# Substitutions in a nanobody against a bacterial MobA-like protein

The surface considered here, on a bacterial MobA-like NTP transferase domain-containing protein, spans helical segments, a short strand and neighboring loops, and mixes aliphatic with charged side chains. The binder is a 120-residue nanobody. All structures and binding effects described below are computed, and none has been measured.

Target: MIKISAIILCAGISTRMGEDKTFLDFNGEKAINLILKKTSESKIVNIIAVAGRNKLKIKQATGLEKIATNEKNNLRSLSIKKGLSLMERGNGCLIWPVDYPLVNTETIKKIINNYDHDSIVCPSSNNKGGHPILVGSNLINSLKKINSNTPLRDWVGQQKKTVLKVQDDWINYEMNKPHEYLKAKRINESS

Starting nanobody: QVQLVETGGGLVQAGGSLRLSCAASGNISSIKTMGWFRQAPGKQRELVAAITDTGRTAYADSVKGRFTISRDNTKGSVYLQMNSLKPEDTAVYYCAAQRLNVLRVGYRYWGRGTQVTVSS

Co-folded model of the target and the binder:
């Protein structure tokens, strides 16, 4: 039985947006809840969020049980290590930054269907990599040991990867400023 | 595969009480969270109450203090005790379930619903 946990990264700090990306609204639904719905429609067995100062607000909005905390730095490496401390052994790990809540459920299913215990599944659209990524269970011990002060991409670059071509521009849509959020909101609501 | 069947709906006068029951069958060991949603004509479906297999609960603000959710994990049953009913509680009530310990979103399995009508 393949067991995959999702780790949703919610501890990032982006002052250019002016508000917490975790709770941005899309057609009446918060970004984190869109991600939770999409994971529930897949073969994911557990969900873990990694919060910053927003832990209580995440719990109130989602009712999610497993919430780790990273208030020390904004590097994903530390957040991932914090999330892995709550993950059951033998699981693969879908790493999903909350910045990318509009990734299509079909893309998530394709990523999961390409799961391999010894590699990372990385989605790609228009020759550009994106999120979420899926880490095979045999790589988890190595991932737990990464230097929390270095970028995750350094470790990812050293691993066996499956590049999964998808037709989903949301996997790499950079939503850092209010106008990018408003554009994403308009496109999503017209869909 | 999980099937959900609601019972206990009906007509009741304002101020009265009803108890809804939902029985799950199939792979019930995979169910972590069960809940009740409702949908009134012309309105969107909304969460009423939810409960996890460890007993954590959530309630809609409009029903807090009046409704109580409870659960029998061994039978795969969930119950909604509805007291002090108001005409605004009139809706089709749906039992729902999911595989994750998340109270407010992510429900995959749905019953057919049971009508609750609260007369003035």
């Amino acid at each position: 039985m393949i067991k995959i946990s999702a780790i949703i990264l919610c501890a990032g700090i982006s002052t250019r947006m002016g508000e917490d990306k975790t709770f941005l609204d899309f057609n009446g639904e918060k970004a984190i809840n869109l991600i939770l719905k999409k994971t529930s429609e897949s073969k994911i067995v557990n969900i873990i969020a990694v919060a910053g100062r927003n832990k209580l607000k995440i719990k109130q909005a989602t009712g999610l049980e497993k919430i780790a905390t990273n208030e020390k730095n904004n590097l994903r490496s530390l957040s991932i290590k914090k999330g892995l401390s709550l993950m059951e052994r033998g699981n693969g790990c879908l790493i999903w930054p909350v910045d990318y809540p509009l990734v299509n459920t079909e893309t998530i299913k394709k990523i999961i269907n390409n799961y391999d215990h010894d590699s990372i599944v990385c989605p790609s659209s228009n020759n550009k990599g994106g999120h979420p990524i899926l880490v095979g269970s045999n790589l988890i011990n190595s991932l737990k040991k990464i230097n929390s002060n270095t970028p995750l991409r350094d470790w990812v670059g050293q691993q066996k990867k499956t590049v999964l071509k998808v037709q989903d521009d949301w996997i790499n849509y950079e939503m850092n400023k209010p106008h990018e959020y408003l554009k994403a909101k308009r496109i999503n609501e017209s869909s | 595969q999980v099937q959900l069947v609601e019972t206990g709906g009906g007509l009741v006068q304002a101020g009265g009480s009803l108890r809804l029951s939902c029985a799950a069958s199939g792979n019930i060991s995979s169910i972590k969270t069960m809940g009740w949603f409702r949908q009134a004509p012309g309105k969107q479906r909304e969460l009423v109450a939810a409960i996890t297999d460890t007993g954590r609960t959530a309630y809609a603000d409009s029903v807090k203090g009046r409704f109580t959710i409870s659960r029998d994990n061994t039978k795969g049953s969930v119950y909604l005790q509805m007291n002090s009913l108001k005409p605004e509680d009139t809706a089709v009530y749906y039992c729902a379930a999911q595989r994750l310990n998340v109270l407010r979103v992510g429900y995959r399995y749905w019953g057919r619903g049971t009508q609750v009508t609260v007369s003035s």

Numbering is sequential along each chain and follows no antibody scheme. Every substitution is in the nanobody, and each trial is compared with the baseline, the best design up to that point. The first baseline is the starting nanobody, whose placement on the target is uncertain.

## Trial 1: Val102Leu/Arg104Tyr

Val102Leu/Arg104Tyr is predicted to be deleterious. The pair enlarges an aliphatic side chain in CDR3 and replaces a nearby positive charge with an aromatic ring. Neither design docks reliably, so contacts cannot explain the result, and the baseline stands.

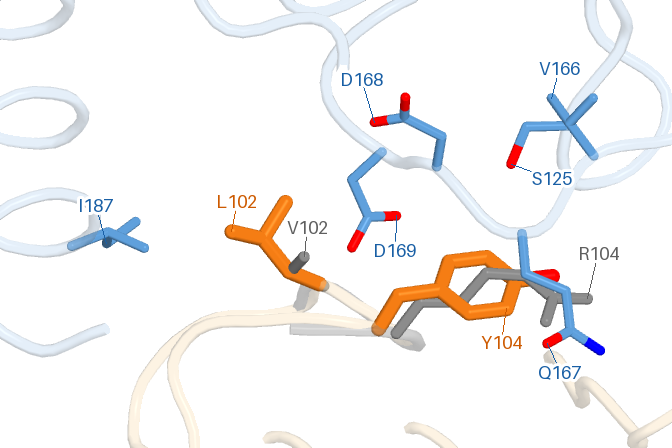
Val102Leu/Arg104Tyr near target Ser125, Val166 to Asp169 and Ile187, with the designs superimposed, old side chains in gray, new ones in orange and target residues in blue. Here and below, any dashes link polar atoms that lie close in one sampled model; the text follows the consensus of the predictions, so the two can differ.

## Trial 2: Asn101Ser/Arg104Gly

Asn101Ser/Arg104Gly is computed to be unfavorable and is dropped. It shortens a polar CDR3 side chain and removes another altogether. The binding mode remains unresolved, leaving no structural explanation.

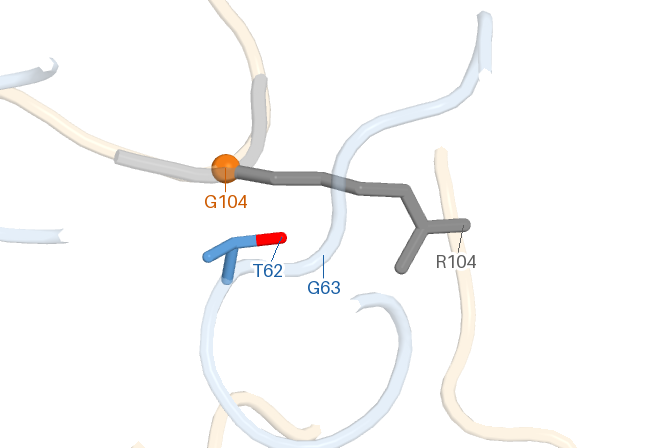
Arg104Gly near target Thr62 and Gly63, with the designs superimposed.

## Trial 3: Leu100Ala/Arg104Lys

Leu100Ala/Arg104Lys is predicted to be beneficial and becomes the baseline. A defined interface now appears, with CDR3 Ala100 resting against target Val45. Lys104 lies along target Gln60, Thr62 and Gly63, hydrogen bonding to the Gln60 backbone and pairing its own backbone with that of Thr62. Lysine may suit this helix end, where exposed carbonyls can accept hydrogen bonds, but the trial does not separate the two substitutions.

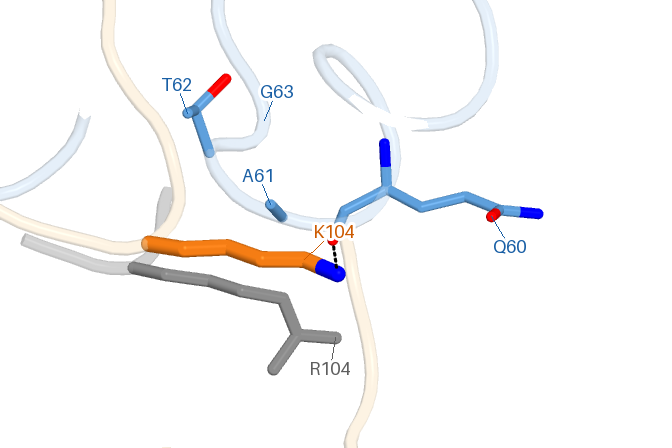
Arg104Lys beside target Gln60, Ala61, Thr62 and Gly63.

## Trial 4: Lys32Leu/Thr54Tyr

The prediction for Lys32Leu/Thr54Tyr is unfavorable, and the pair is discarded. In CDR1, Lys32 hydrogen bonds to target Asn46, whereas leucine only grazes Val45. In CDR2, Tyr54 turns a marginal contact with target Glu65 into packing and a hydrogen bond. However, nanobody Asn101 loses its backbone bond to Glu65, and the polar losses may outweigh what tyrosine adds.

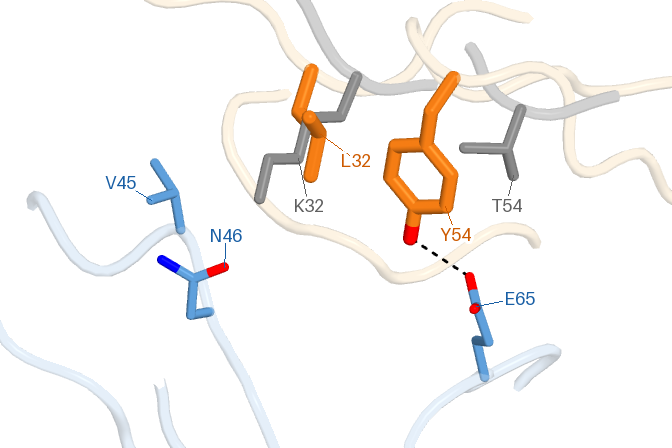
Lys32Leu/Thr54Tyr beside target Val45, Asn46 and Glu65.

## Trial 5: Gln98Ser

Gln98Ser is predicted to be damaging and is not kept. Gln98, in CDR3, just reaches target Ser40, while the shorter serine makes no stable contact. Elsewhere, nanobody Arg56 gains a bond to the target Gly63 backbone and moves clear of Lys59. CDR3, though, loses the Asn101 backbone bond to target Glu65 and the Lys104 contact with Gly63, suggesting that glutamine helps position the loop.

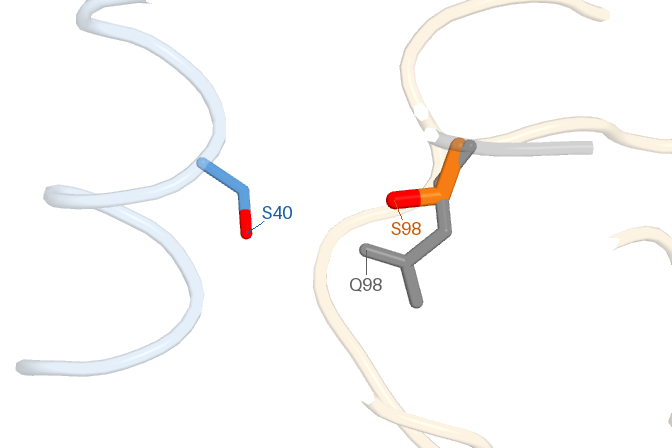
Gln98Ser beside target Ser40.

## Trial 6: Leu103Pro/Val105Gly

Leu103Pro/Val105Gly is computed to be strongly unfavorable, so the baseline is unchanged. Leu103 in CDR3 lies against target Gly63 and forms a backbone hydrogen bond with it, while Val105 covers helical target residues Asn33 and Leu36. The variant has no dependable docking position. Proline lacks a backbone NH and glycine offers no side chain for packing, so either could be responsible.

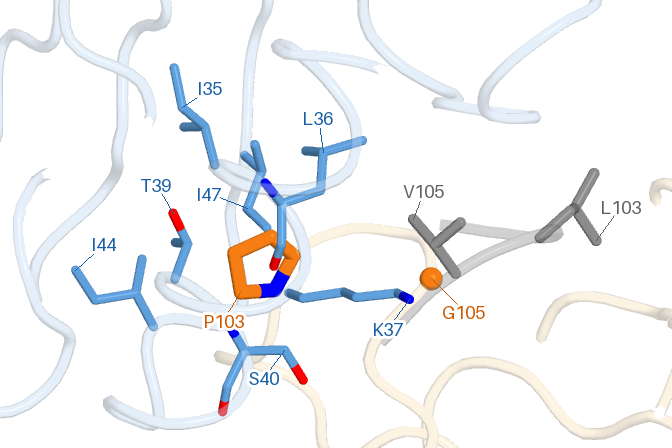
Leu103Pro/Val105Gly near target Ile35, Leu36, Lys37, Thr39 and Ser40, with the designs superimposed.

## Trial 7: Val102Pro/Arg108Ser

A large deleterious effect is predicted for Val102Pro/Arg108Ser, which is rejected. In the baseline CDR3, Val102 sits against target Leu36, and Arg108 only brushes Ser40 and Glu41. The variant cannot be placed with confidence. Proline may distort a stretch that binds through its backbone, although a role for the lost arginine cannot be excluded.

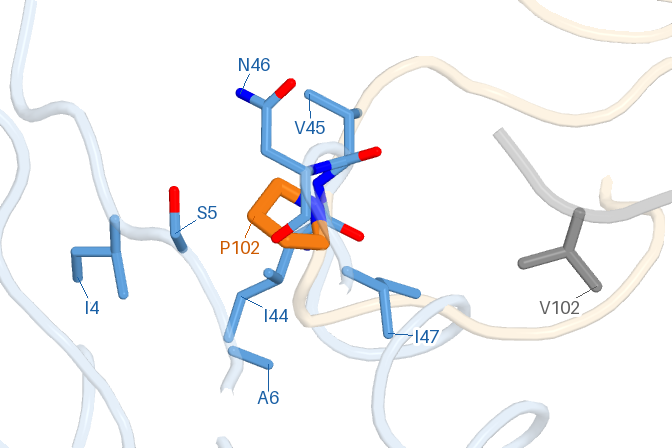
Val102Pro near target Ile44, Val45, Asn46 and Ile47, with the designs superimposed.

## Trial 8: Arg56Gln/Ala58Leu

Arg56Gln/Ala58Leu is predicted to be advantageous and is carried forward. Both positions lie in CDR2. Arg56 contacts target Glu65 but brings its positive charge close to Lys59, and neutral glutamine keeps the contact without that likely repulsion. Leu58 lightly touches target Gly63, where alanine made no steady contact. Nanobody Thr52 also gains packing and a hydrogen bond with Glu65.

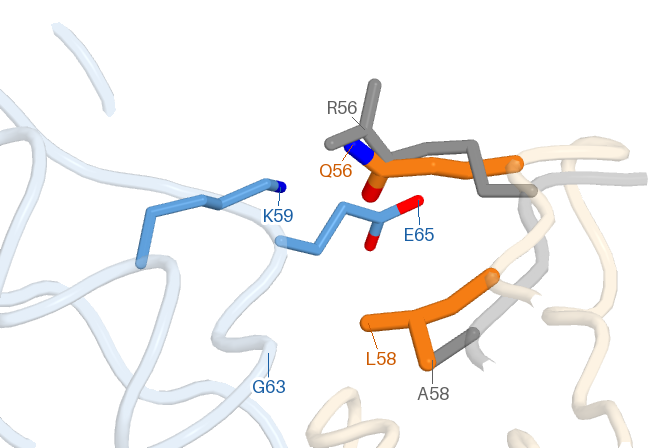
Arg56Gln/Ala58Leu beside target Lys59, Gly63 and Glu65.

## Trial 9: Ala100Leu

Restoring the starting residue with Ala100Leu is computed to be unfavorable, and alanine stays. Leucine extends the contact from target Val45 to Thr39, Ser40, Ile44, Asn46 and Ile47, and nanobody Arg99 gains bonds to the backbones of target Ser40 and Ser42. Yet Asn101 loses its backbone bond to Val45. The added bulk appears to displace the CDR3 main chain, at a cost the wider contact does not repay.

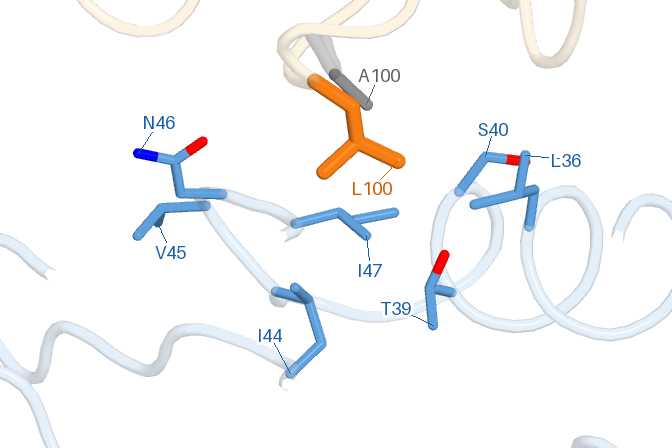
Ala100Leu beside target Leu36, Thr39, Ser40 and Ile44 to Ile47.

## Trial 10: Gln56Arg/Ala100Leu

Gln56Arg/Ala100Leu is predicted to be strongly deleterious and is set aside. Arg56 forms a salt bridge with target Glu65 but again approaches Lys59. Leu100 contacts target Ser40, Val45 and Ile47, and nanobody Lys32 gains a bond to the Val45 backbone. Asn101 loses both its backbone bond to Val45 and its packing against Glu65. The penalty exceeds that of Ala100Leu alone, implying that arginine is a liability here despite its salt bridge.

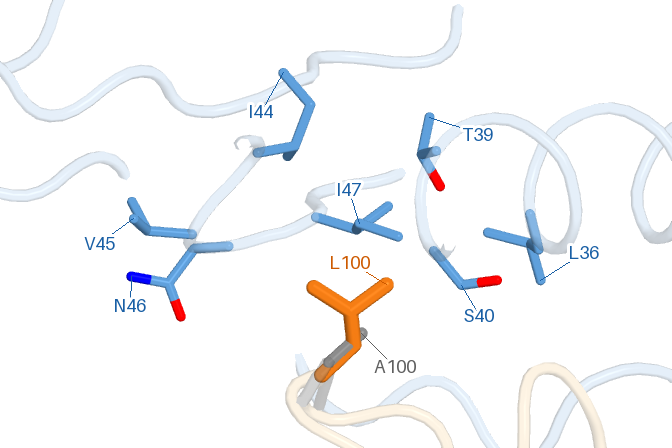
Ala100Leu beside target Leu36, Thr39, Ser40 and Ile44 to Ile47, in the double variant.

## Trial 11: Ala100Val

Ala100Val is predicted to be damaging, leaving the baseline in place. Valine contacts target Ile47 instead of Val45, and the backbone of nanobody Gly106 gains a bond to target Ser40. As with leucine, the backbone bond between Asn101 and Val45 disappears. Even a modest branched side chain seems too large for close main-chain pairing.

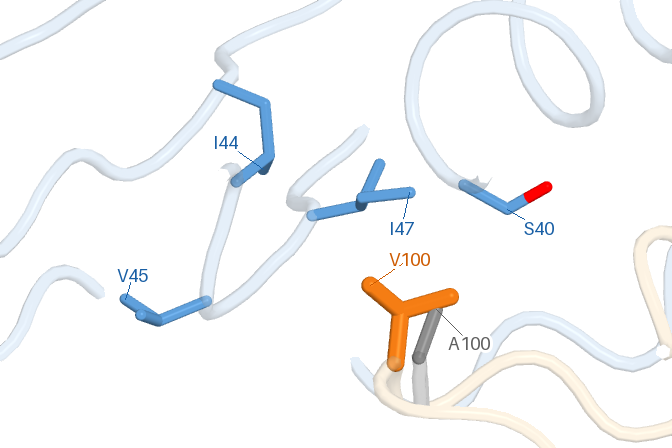
Ala100Val beside target Ser40, Ile44, Val45 and Ile47.

## Trial 12: Gln56Arg/Arg99Leu

Gln56Arg/Arg99Leu is computed to be highly unfavorable and is not adopted. Arginine contacts target Glu65 as glutamine did, and Leu99 in CDR3 merely adds a faint contact with target Lys43 to one with Val45. The losses lie elsewhere: nanobody Thr52 gives up its bond and packing with Glu65, and Asn101 its packing there. Disruption around Glu65 may explain the result, but neither substitution is isolated.

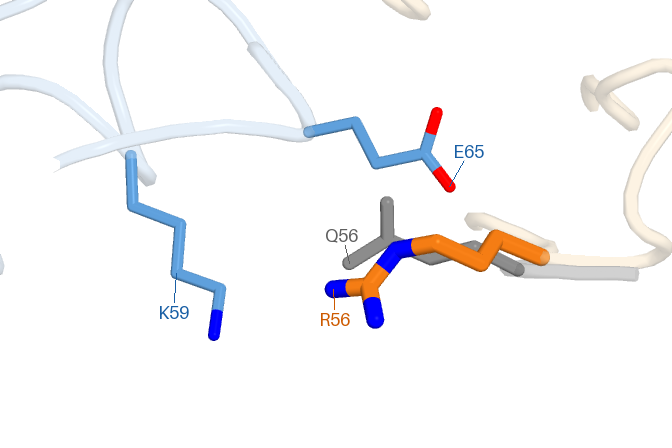
Gln56Arg beside target Lys59 and Glu65.

## Trial 13: Val102Ala/Arg108Lys

The effect of Val102Ala/Arg108Lys is predicted to be deleterious, and neither is retained. Alanine contacts target Leu64 in place of Leu36, while Lys108 loses arginine's slight contact with target Ser40. Nanobody Val105 gains packing against target Lys37. Reduced hydrophobic cover of Leu36 is a plausible, unproven cause.

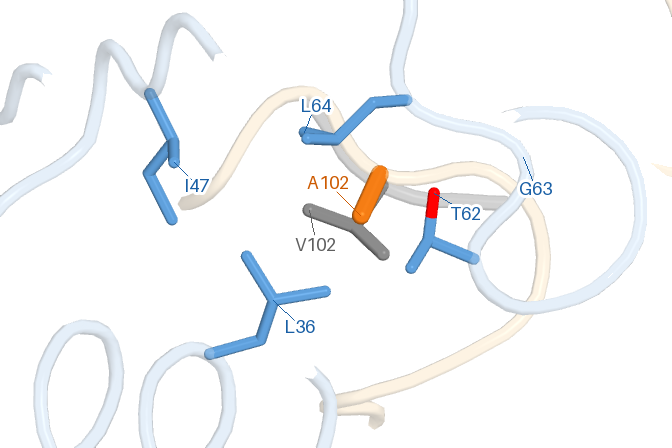
Val102Ala beside target Leu36, Ile47, Thr62, Gly63 and Leu64.

## Trial 14: Thr52Phe

Thr52Phe is predicted to be strongly beneficial and becomes the baseline. The CDR2 phenylalanine lies against target Glu65 without threonine's hydrogen bond, and nanobody Thr54 and Gln56 lose their bond and packing there, respectively. In exchange, Lys32 leaves target Val45 and forms a salt bridge with Glu65, Asn101 gains a hydrogen bond to the same glutamate, and Val105 reaches target Lys37. The ring may hold the glutamate where these new polar partners can engage it.

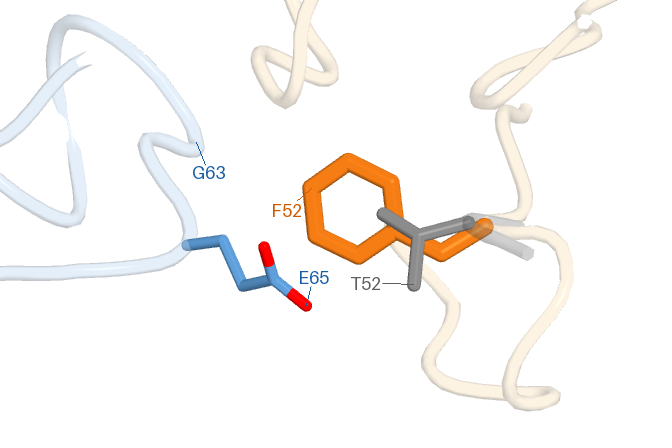
Thr52Phe beside target Gly63 and Glu65.

## Trial 15: Asn101Val

Asn101Val is computed to be severely unfavorable and is rejected. Asn101 pairs its backbone with target Val45 and Glu65, lies against Ile47 and Glu65, and hydrogen bonds to Glu65 and the Ile47 backbone. With valine, the binding mode becomes uncertain. Valine cannot supply the side-chain hydrogen bonds, which probably anchor CDR3.

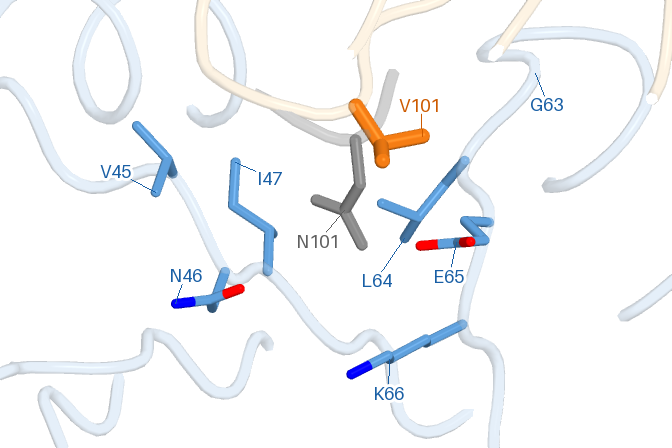
Asn101Val near target Val45 to Ile47 and Gly63 to Lys66, with the designs superimposed.

## The resulting design

The best design comes from trial 14 and carries Thr52Phe/Arg56Gln/Ala58Leu/Leu100Ala/Arg104Lys. It is predicted to be far more favorable than the start, with a confidently modelled interface.

Final nanobody: QVQLVETGGGLVQAGGSLRLSCAASGNISSIKTMGWFRQAPGKQRELVAAIFDTGQTLYADSVKGRFTISRDNTKGSVYLQMNSLKPEDTAVYYCAAQRANVLKVGYRYWGRGTQVTVSS

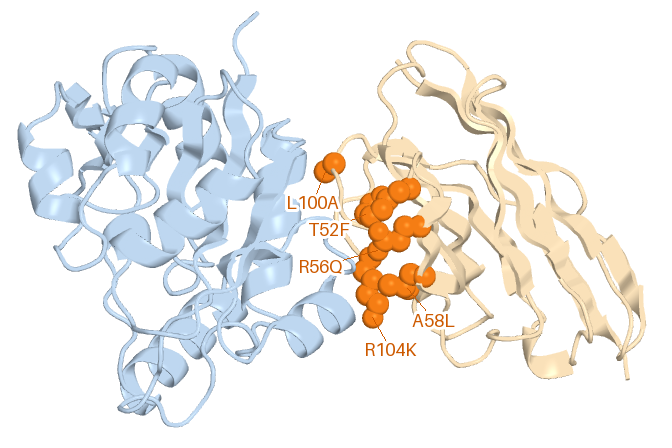
The final complex, with the target in pale blue, the nanobody in pale orange and side chains that differ from the start as orange spheres.

## What the target wants from a binder

The predictions favor a CDR3 that binds closely through its main chain, with Asn101 pairing with target Val45 and Glu65, Leu103 with Gly63, and Lys104 with Thr62. Position 100 is best kept small, and position 101 suits an amide able to bond to Glu65 and the Ile47 backbone. On the target helix, aliphatic Val102 and Val105 cover Leu36, while Gln98 and the Gly106 backbone bond to Ser40. Around target Glu65, the preferred combination is an aromatic ring at nanobody position 52, a positive charge at 32 and neutral glutamine at 56.

The predictions disfavor leucine or valine at 100, valine at 101, serine at 98 and arginine at 56, near target Lys59. Proline at 102 or 103 is also suspect, though each was tried only in a pair. Added contacts do not appear to compensate for losing the CDR3 backbone pairing.